# Nanobody variants against ribosomal protein uS17

The starting design was a 118-residue nanobody that lay across strands of small ribosomal subunit protein uS17, with its framework against the target's C-terminal stretch. All structures and binding outcomes here came from computation, and none was measured.

Target sequence: MNKNEKMVRSLMGTVVSNKMNDTVVVRVERRVKHPKYGKFIKRSTKIHAHDKGNEGQIGDIVTIRECRPISKTKSWTLVKINERAEKVE

Starting design: ELQLVESGGGLVQAGGSLTVSCAASGRTISNFTLGWSRQAPGKERELVAVILISGDTYYADTVKGRFTISRDNAKNTLYLQMNSLKPEDTAMYYCAAWDIYYNDKTYWGQGTQVTVSG

Computed backbone of the complex, before any changes:
Amino acid sequence: MNKNEKMVRSLMGTVVSNKMNDTVVVRVERRVKHPKYGKFIKRSTKIHAHDKGNEGQIGDIVTIRECRPISKTKSWTLVKINERAEKVE
Amino acid sequence: ELQLVESGGGLVQAGGSLTVSCAASGRTISNFTLGWSRQAPGKERELVAVILISGDTYYADTVKGRFTISRDNAKNTLYLQMNSLKPEDTAMYYCAAWDIYYNDKTYWGQGTQVTVSG
Repeated sequence: MNKNEKMVRSLMGTVVSNKMNDTVVVRVERRVKHPKYGKFIKRSTKIHAHDKGNEGQIGDIVTIRECRPISKTKSWTLVKINERAEKVE
Repeated sequence: ELQLVESGGGLVQAGGSLTVSCAASGRTISNFTLGWSRQAPGKERELVAVILISGDTYYADTVKGRFTISRDNAKNTLYLQMNSLKPEDTAMYYCAAWDIYYNDKTYWGQGTQVTVSG
């Protein structure tokens, strides 16, 4: 596997909704330095990712990867749950 | 590279309060999603609090209303204020930072022990 595969089309974020069938909404945030003014600006995106069986839960840290479009708004898929939120037993 | 060092753990009575801290070095924390996980004896490590780059927070239901996550970007430090502590909060508490760029890299501290008795 070459070096570029680790940089391509995978994002980590936080699950903010899992109410849709087989779908999680993942919030991906970063601060980037503005190329002209030098100050940091916030970038935030909500991404609808495929999650067959709704395995992601609100608060989980997850990794999503871009895939061929599954639907009009869904071209990402959940590939792993990096850290699960603690649940009441 | 980013390094995280927790401190502030100890023994506390049920109903008491404790603040744990996570000092970061090597990189600024302002570009990370940050959080606290804990591992109780015989259990898997699980996330209890998250603070996003925006400052928005998420809490596990087990700690909601009792714990508060915060950060001070100027001091490069993450905090967890724990109130109304219960014996079931006894765990090793770990500071975490998630690099949200394409590397899926997670950084962990060594942990600080919190023991709640009574």

Numbering is sequential along each chain and follows no antibody scheme. The binder's CDR2 sat on target Thr14, Val16, Arg27 and Glu29, while CDR3 covered target Met12, Arg30 and Ile61. In the framework, Arg38 and Arg45 formed salt bridges with target Glu86 and Glu83, respectively. Each design was made from, and compared with, the best so far, called the incumbent.

1. W98M+I100V+Y102L was predicted to bind far worse. In CDR3, Trp98 had rested on target Met12, Ile61 and Glu83, and Ile100 on target Met12, Glu29 and Arg30, while Tyr102 had no consistent partner. The variant could not be placed reliably. Shrinking two packing residues may have been costly, but their effects were not separated.

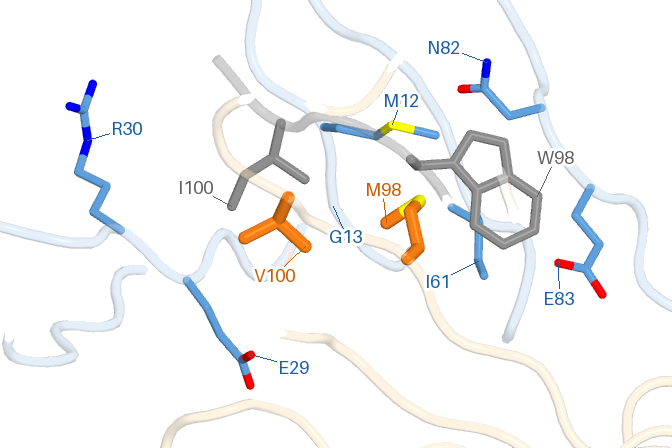
W98M+I100V near target Met12, Glu29, Ile61 and Glu83, with old side chains gray, new ones orange and target residues blue. These views use one predicted model apiece and draw its polar contacts as dashes; the text goes by what most predictions agree on, which may be fewer bonds.

2. I53K+D104F gave a large predicted loss. Ile53 in CDR2 had lain against target Glu29 and Arg31, its backbone hydrogen-bonded to Glu29. Asp104 in CDR3 had only grazed target Met12, Thr63, Lys80 and Asn82. No dependable binding geometry emerged to show which mutation did the harm.

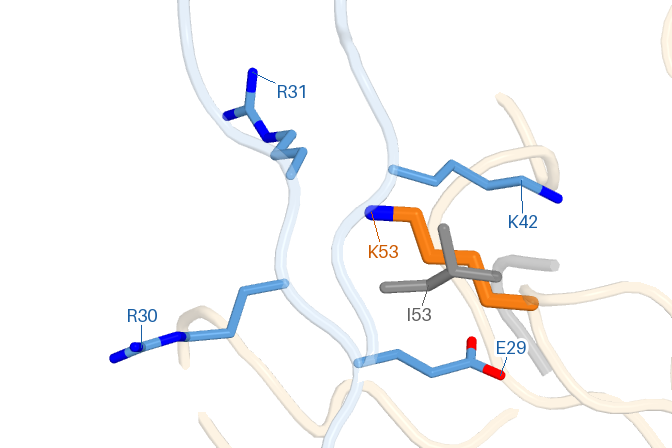
I53K beside target Glu29, Arg30, Arg31 and Lys42.

3. I100Y left predicted binding about the same. The tyrosine kept the contact with target Met12 and traded Glu29 and Arg30 for packing on Gly13 and a hydrogen bond to Thr14. Binder Ile53 and Tyr101 lost their packing on target Arg31 and Arg30, respectively, so gains and losses may have cancelled. The mutation was not kept.

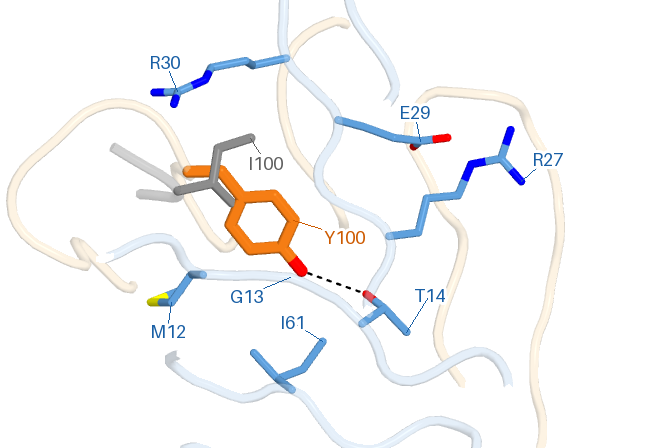
I100Y with target Met12, Gly13, Thr14 and Glu29.

4. D56Y was predicted to bind about as well as the incumbent and was set aside. Asp56 in CDR2 had formed a salt bridge with target Arg27 while sitting near the like-charged Glu29. Tyrosine made no lasting contact, though binder Tyr58 now reached target Gly59. Removing an attraction and a repulsion together plausibly cost little.

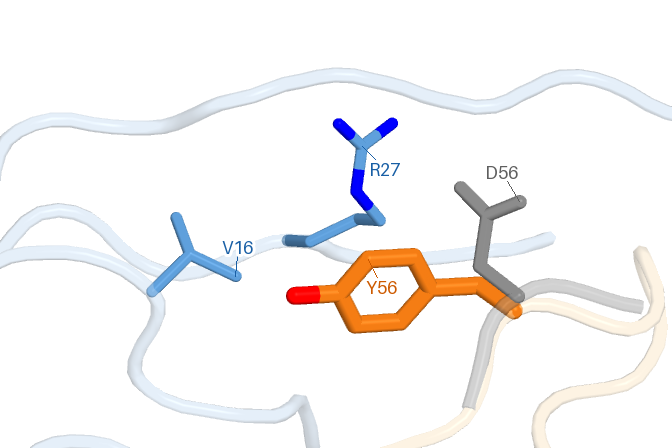
D56Y near target Val16 and Arg27.

5. D56Q+Y58H was a far poorer predicted binder. It removed the charge that paired with target Arg27 and replaced the CDR2 tyrosine lying on target Thr14 and Val16. The resulting complex was too uncertain for contacts to explain the loss.

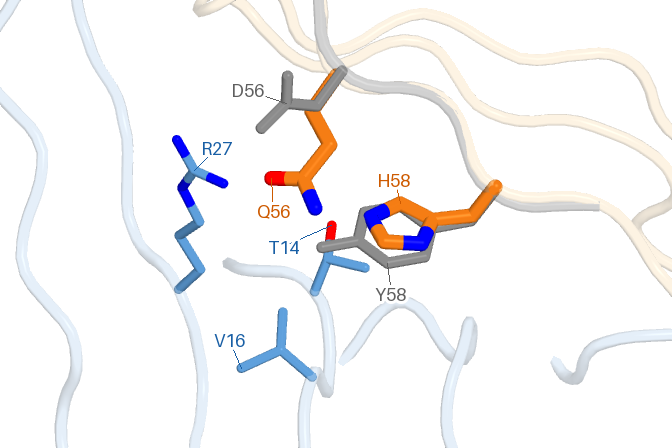
D56Q+Y58H overlaid on the earlier design's pose, with target Thr14, Val16 and Arg27.

6. Y102P+D104F brought a large predicted loss. Neither CDR3 residue had been firmly engaged with the target, and the variant had no reliable placement. Proline may have distorted the loop, or phenylalanine, also present in design 2, may have fitted badly. Neither was tried alone.

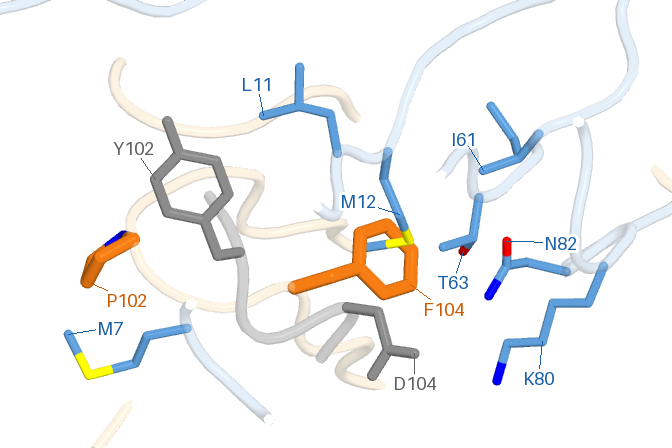
Y102P+D104F overlaid on the earlier design's pose, with target Leu11, Met12, Thr63 and Lys80.

7. D104L was predicted to bind better and became the incumbent. Where aspartate had only brushed the surface, leucine packed against target Ser10 and Met12. An aliphatic side chain probably suited the nonpolar methionine better than a carboxylate did. Elsewhere, binder Asp56 gained packing on target Arg27, while binder Ile53 and Ile100 lost theirs on target Arg31 and Arg30, respectively.

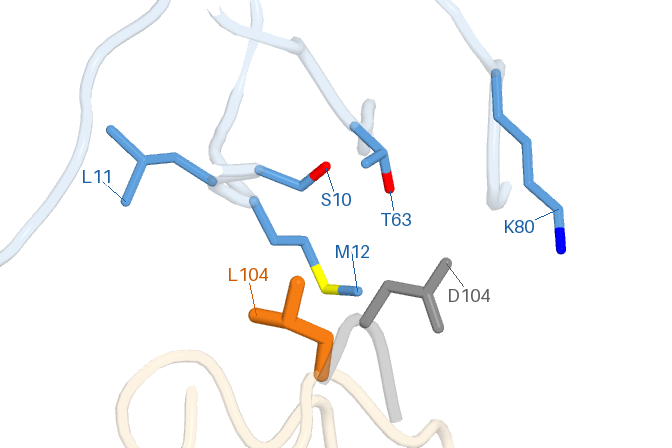
D104L with target Ser10, Leu11 and Met12.

8. L52Y+Y101G was predicted to bind far worse. Leu52 in CDR2 had packed on target Arg27 and Glu29; tyrosine kept Glu29 and hydrogen-bonded to Thr14. Glycine gave up Tyr101's packing on target Arg30 and Arg31. The binder shifted, and its Val50, Tyr58 and Trp98 lost contacts with target Ile61, Arg27 and Glu83, respectively. Either the added bulk or the missing ring could have moved it.

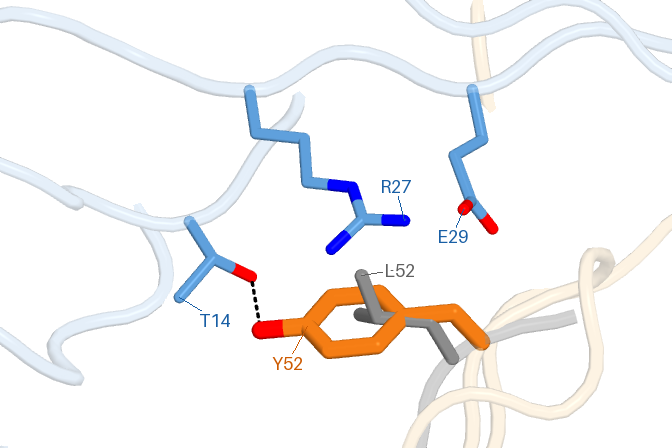
L52Y beside target Thr14, Arg27 and Glu29.

9. W98L produced a large predicted loss. The indole had spanned target Met12, Ile61 and Glu83, and with leucine no convincing complex formed. This single mutation suggested that hydrophobicity alone was insufficient here and that a broad, flat side chain mattered, consistent with design 1.

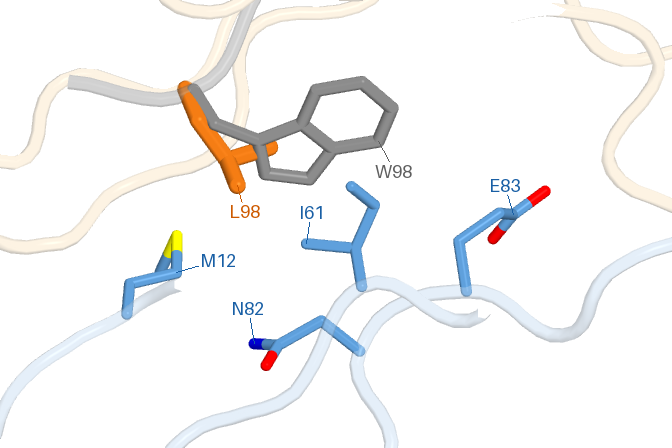
W98L overlaid on the earlier design's pose, with target Met12, Ile61 and Glu83.

10. Y58N made little predicted difference and was not retained. Tyr58 had covered target Thr14 and Val16 and hydrogen-bonded to Arg27, whereas asparagine found no steady partner. Binder Tyr101 gained a hydrogen bond to the backbone of target Arg31. The ring at position 58 appeared dispensable in this background.

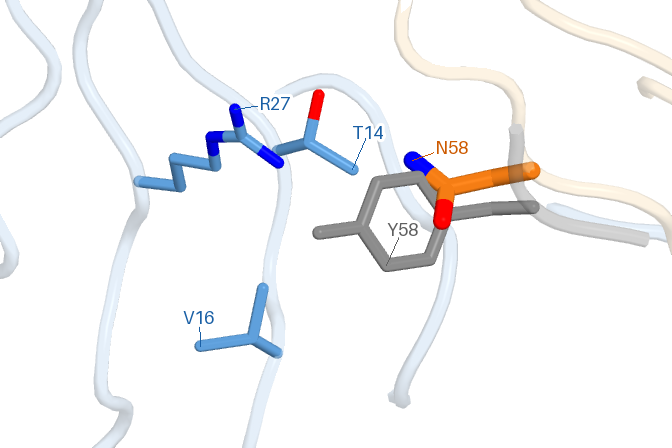
Y58N near target Thr14, Val16 and Arg27.

11. L52Q+S54I+Y58E was a much poorer predicted binder. The original residues had all faced the target, with Ser54 hydrogen-bonding to target Glu29 through both backbone and side chain. Isoleucine lacked that hydroxyl, glutamine replaced a nonpolar contact, and glutamate added negative charge to CDR2. With the variant's placement uncertain, any of these could have contributed.

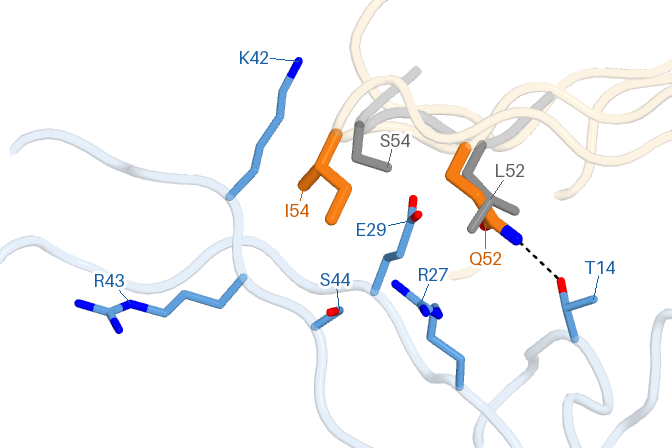
L52Q+S54I with target Thr14, Arg27, Glu29 and Lys42.

12. W98F+Y101L was predicted to bind about equally well, so the incumbent stayed. Phe98 preserved tryptophan's contacts with target Met12, Ile61 and Glu83, supporting the idea that this position needed an aromatic ring. Leu101 still lay against target Arg30, though no longer against Arg31.

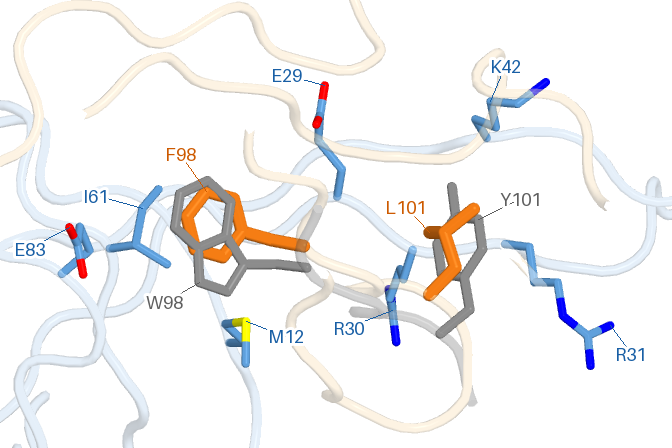
W98F+Y101L with target Met12, Arg30, Ile61 and Glu83.

13. N31T+L52T+I53N gave no clear predicted change and was not carried forward. Position 31 in CDR1 only skimmed target Arg31 with either residue. Thr52 exchanged packing on target Arg27 and Glu29 for a hydrogen bond to Glu29. Asn53 lost packing on target Lys42 but kept the backbone hydrogen bond to Glu29. These bonds may explain why polar residues were tolerated.

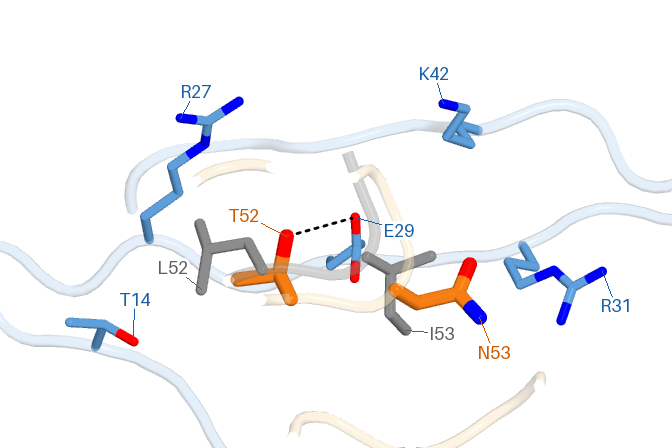
L52T+I53N beside target Arg27, Glu29 and Lys42.

14. L52I+I100T yielded a predicted gain, and both mutations entered the incumbent. Ile52 touched the same target residues as leucine had. Thr100 retained packing on target Met12, added a backbone-to-backbone hydrogen bond with it, and bonded to the backbone of target Glu29 in place of packing there. Binder Ser30 engaged target Arg31 as binder Tyr101 released it. The new bonds pointed toward threonine, but its contribution was not isolated.

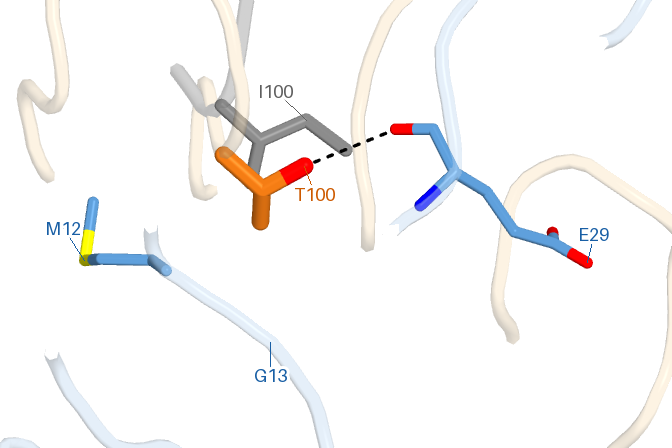
I100T with target Met12, Gly13 and Glu29.

15. I52L+T100F+Y101F was a better predicted binder and took over as incumbent. The restored Leu52 reached target Thr14 as well as Arg27 and Glu29. Phe100 lost threonine's bond to target Glu29 but kept the backbone pairing with Met12, and settled against Met12, Gly13, Val28 and Ile61. Phe101 retained packing on target Leu11 and Arg30, adding packing and a backbone hydrogen bond to Arg9. Fuller coverage of nonpolar surface plausibly helped, although no one mutation could be credited.

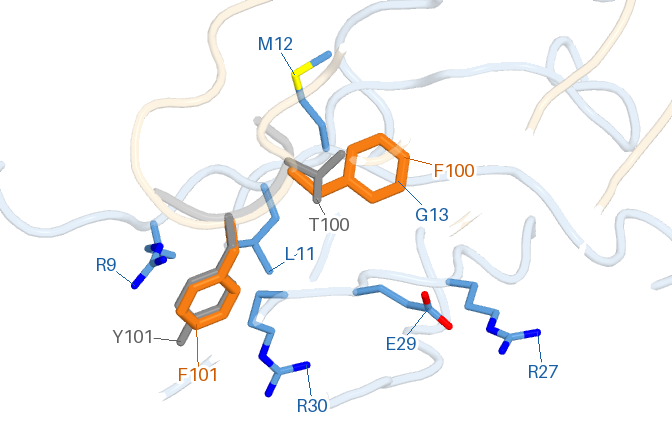
T100F+Y101F with target Arg9, Leu11, Met12, Gly13 and Arg30.

16. F101S led to a large predicted loss. Serine scarcely reached target Arg30 and lost phenylalanine's contacts with target Arg9 and Leu11. Binder Ser30 also let go of target Arg31, and the salt bridge from framework Lys43 to target Glu89 disappeared. A bulky side chain here probably steadied the wider interface.

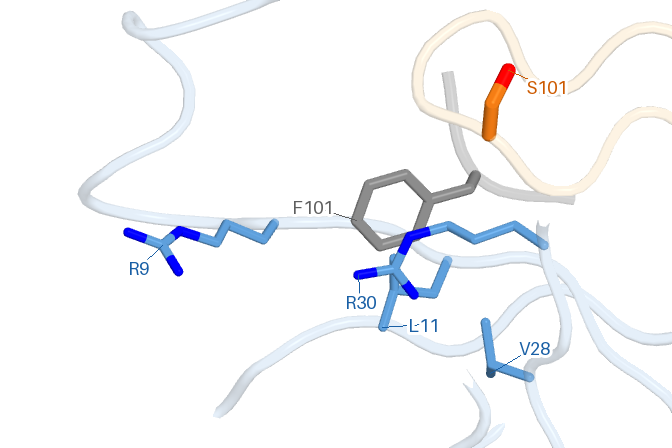
F101S near target Arg9, Leu11, Val28 and Arg30.

Design 15 was the best overall and was predicted to bind far better than the start, with a confidently modelled interface. Its net mutations were I100F+Y101F+D104L.

Final design: ELQLVESGGGLVQAGGSLTVSCAASGRTISNFTLGWSRQAPGKERELVAVILISGDTYYADTVKGRFTISRDNAKNTLYLQMNSLKPEDTAMYYCAAWDFFYNLKTYWGQGTQVTVSG

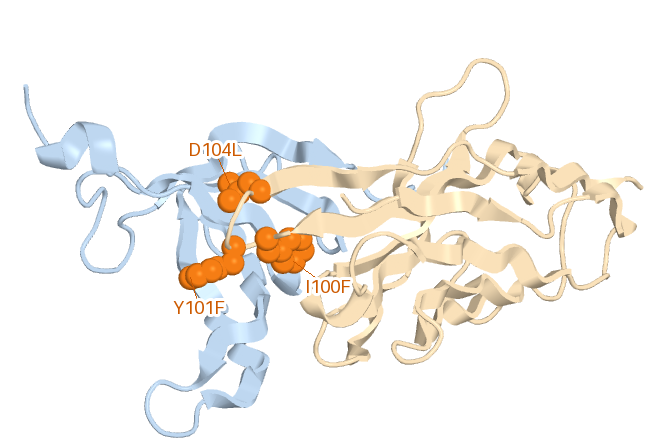
The whole final complex, with the target pale blue, the binder pale orange and side chains that differ from the start as orange spheres.

The predictions favored a hydrophobic CDR3 around target Met12 and Ile61. At binder position 98 they called for an aromatic ring, tryptophan or phenylalanine, and at 104 for leucine over aspartate. Position 101 suited a large side chain against target Arg30, whether phenylalanine, tyrosine or leucine. Position 100 was more permissive, but both improved designs that changed it paired its backbone with target Met12, and the best carried phenylalanine.

In CDR2, the favored designs kept hydrogen bonds from Ser54 and the backbone of position 53 to target Glu29, with a modestly sized residue at 52. Binder Asp56 and Tyr58 could each be replaced alone. The framework salt bridges to target Glu83 and Glu86 were present in both the starting and final designs but were never probed. The predictions argued most directly against leucine at binder position 98 and serine at 101. Glycine at 101, tyrosine at 52, proline at 102 and phenylalanine at 104 were also suspect, though each appeared only alongside other mutations.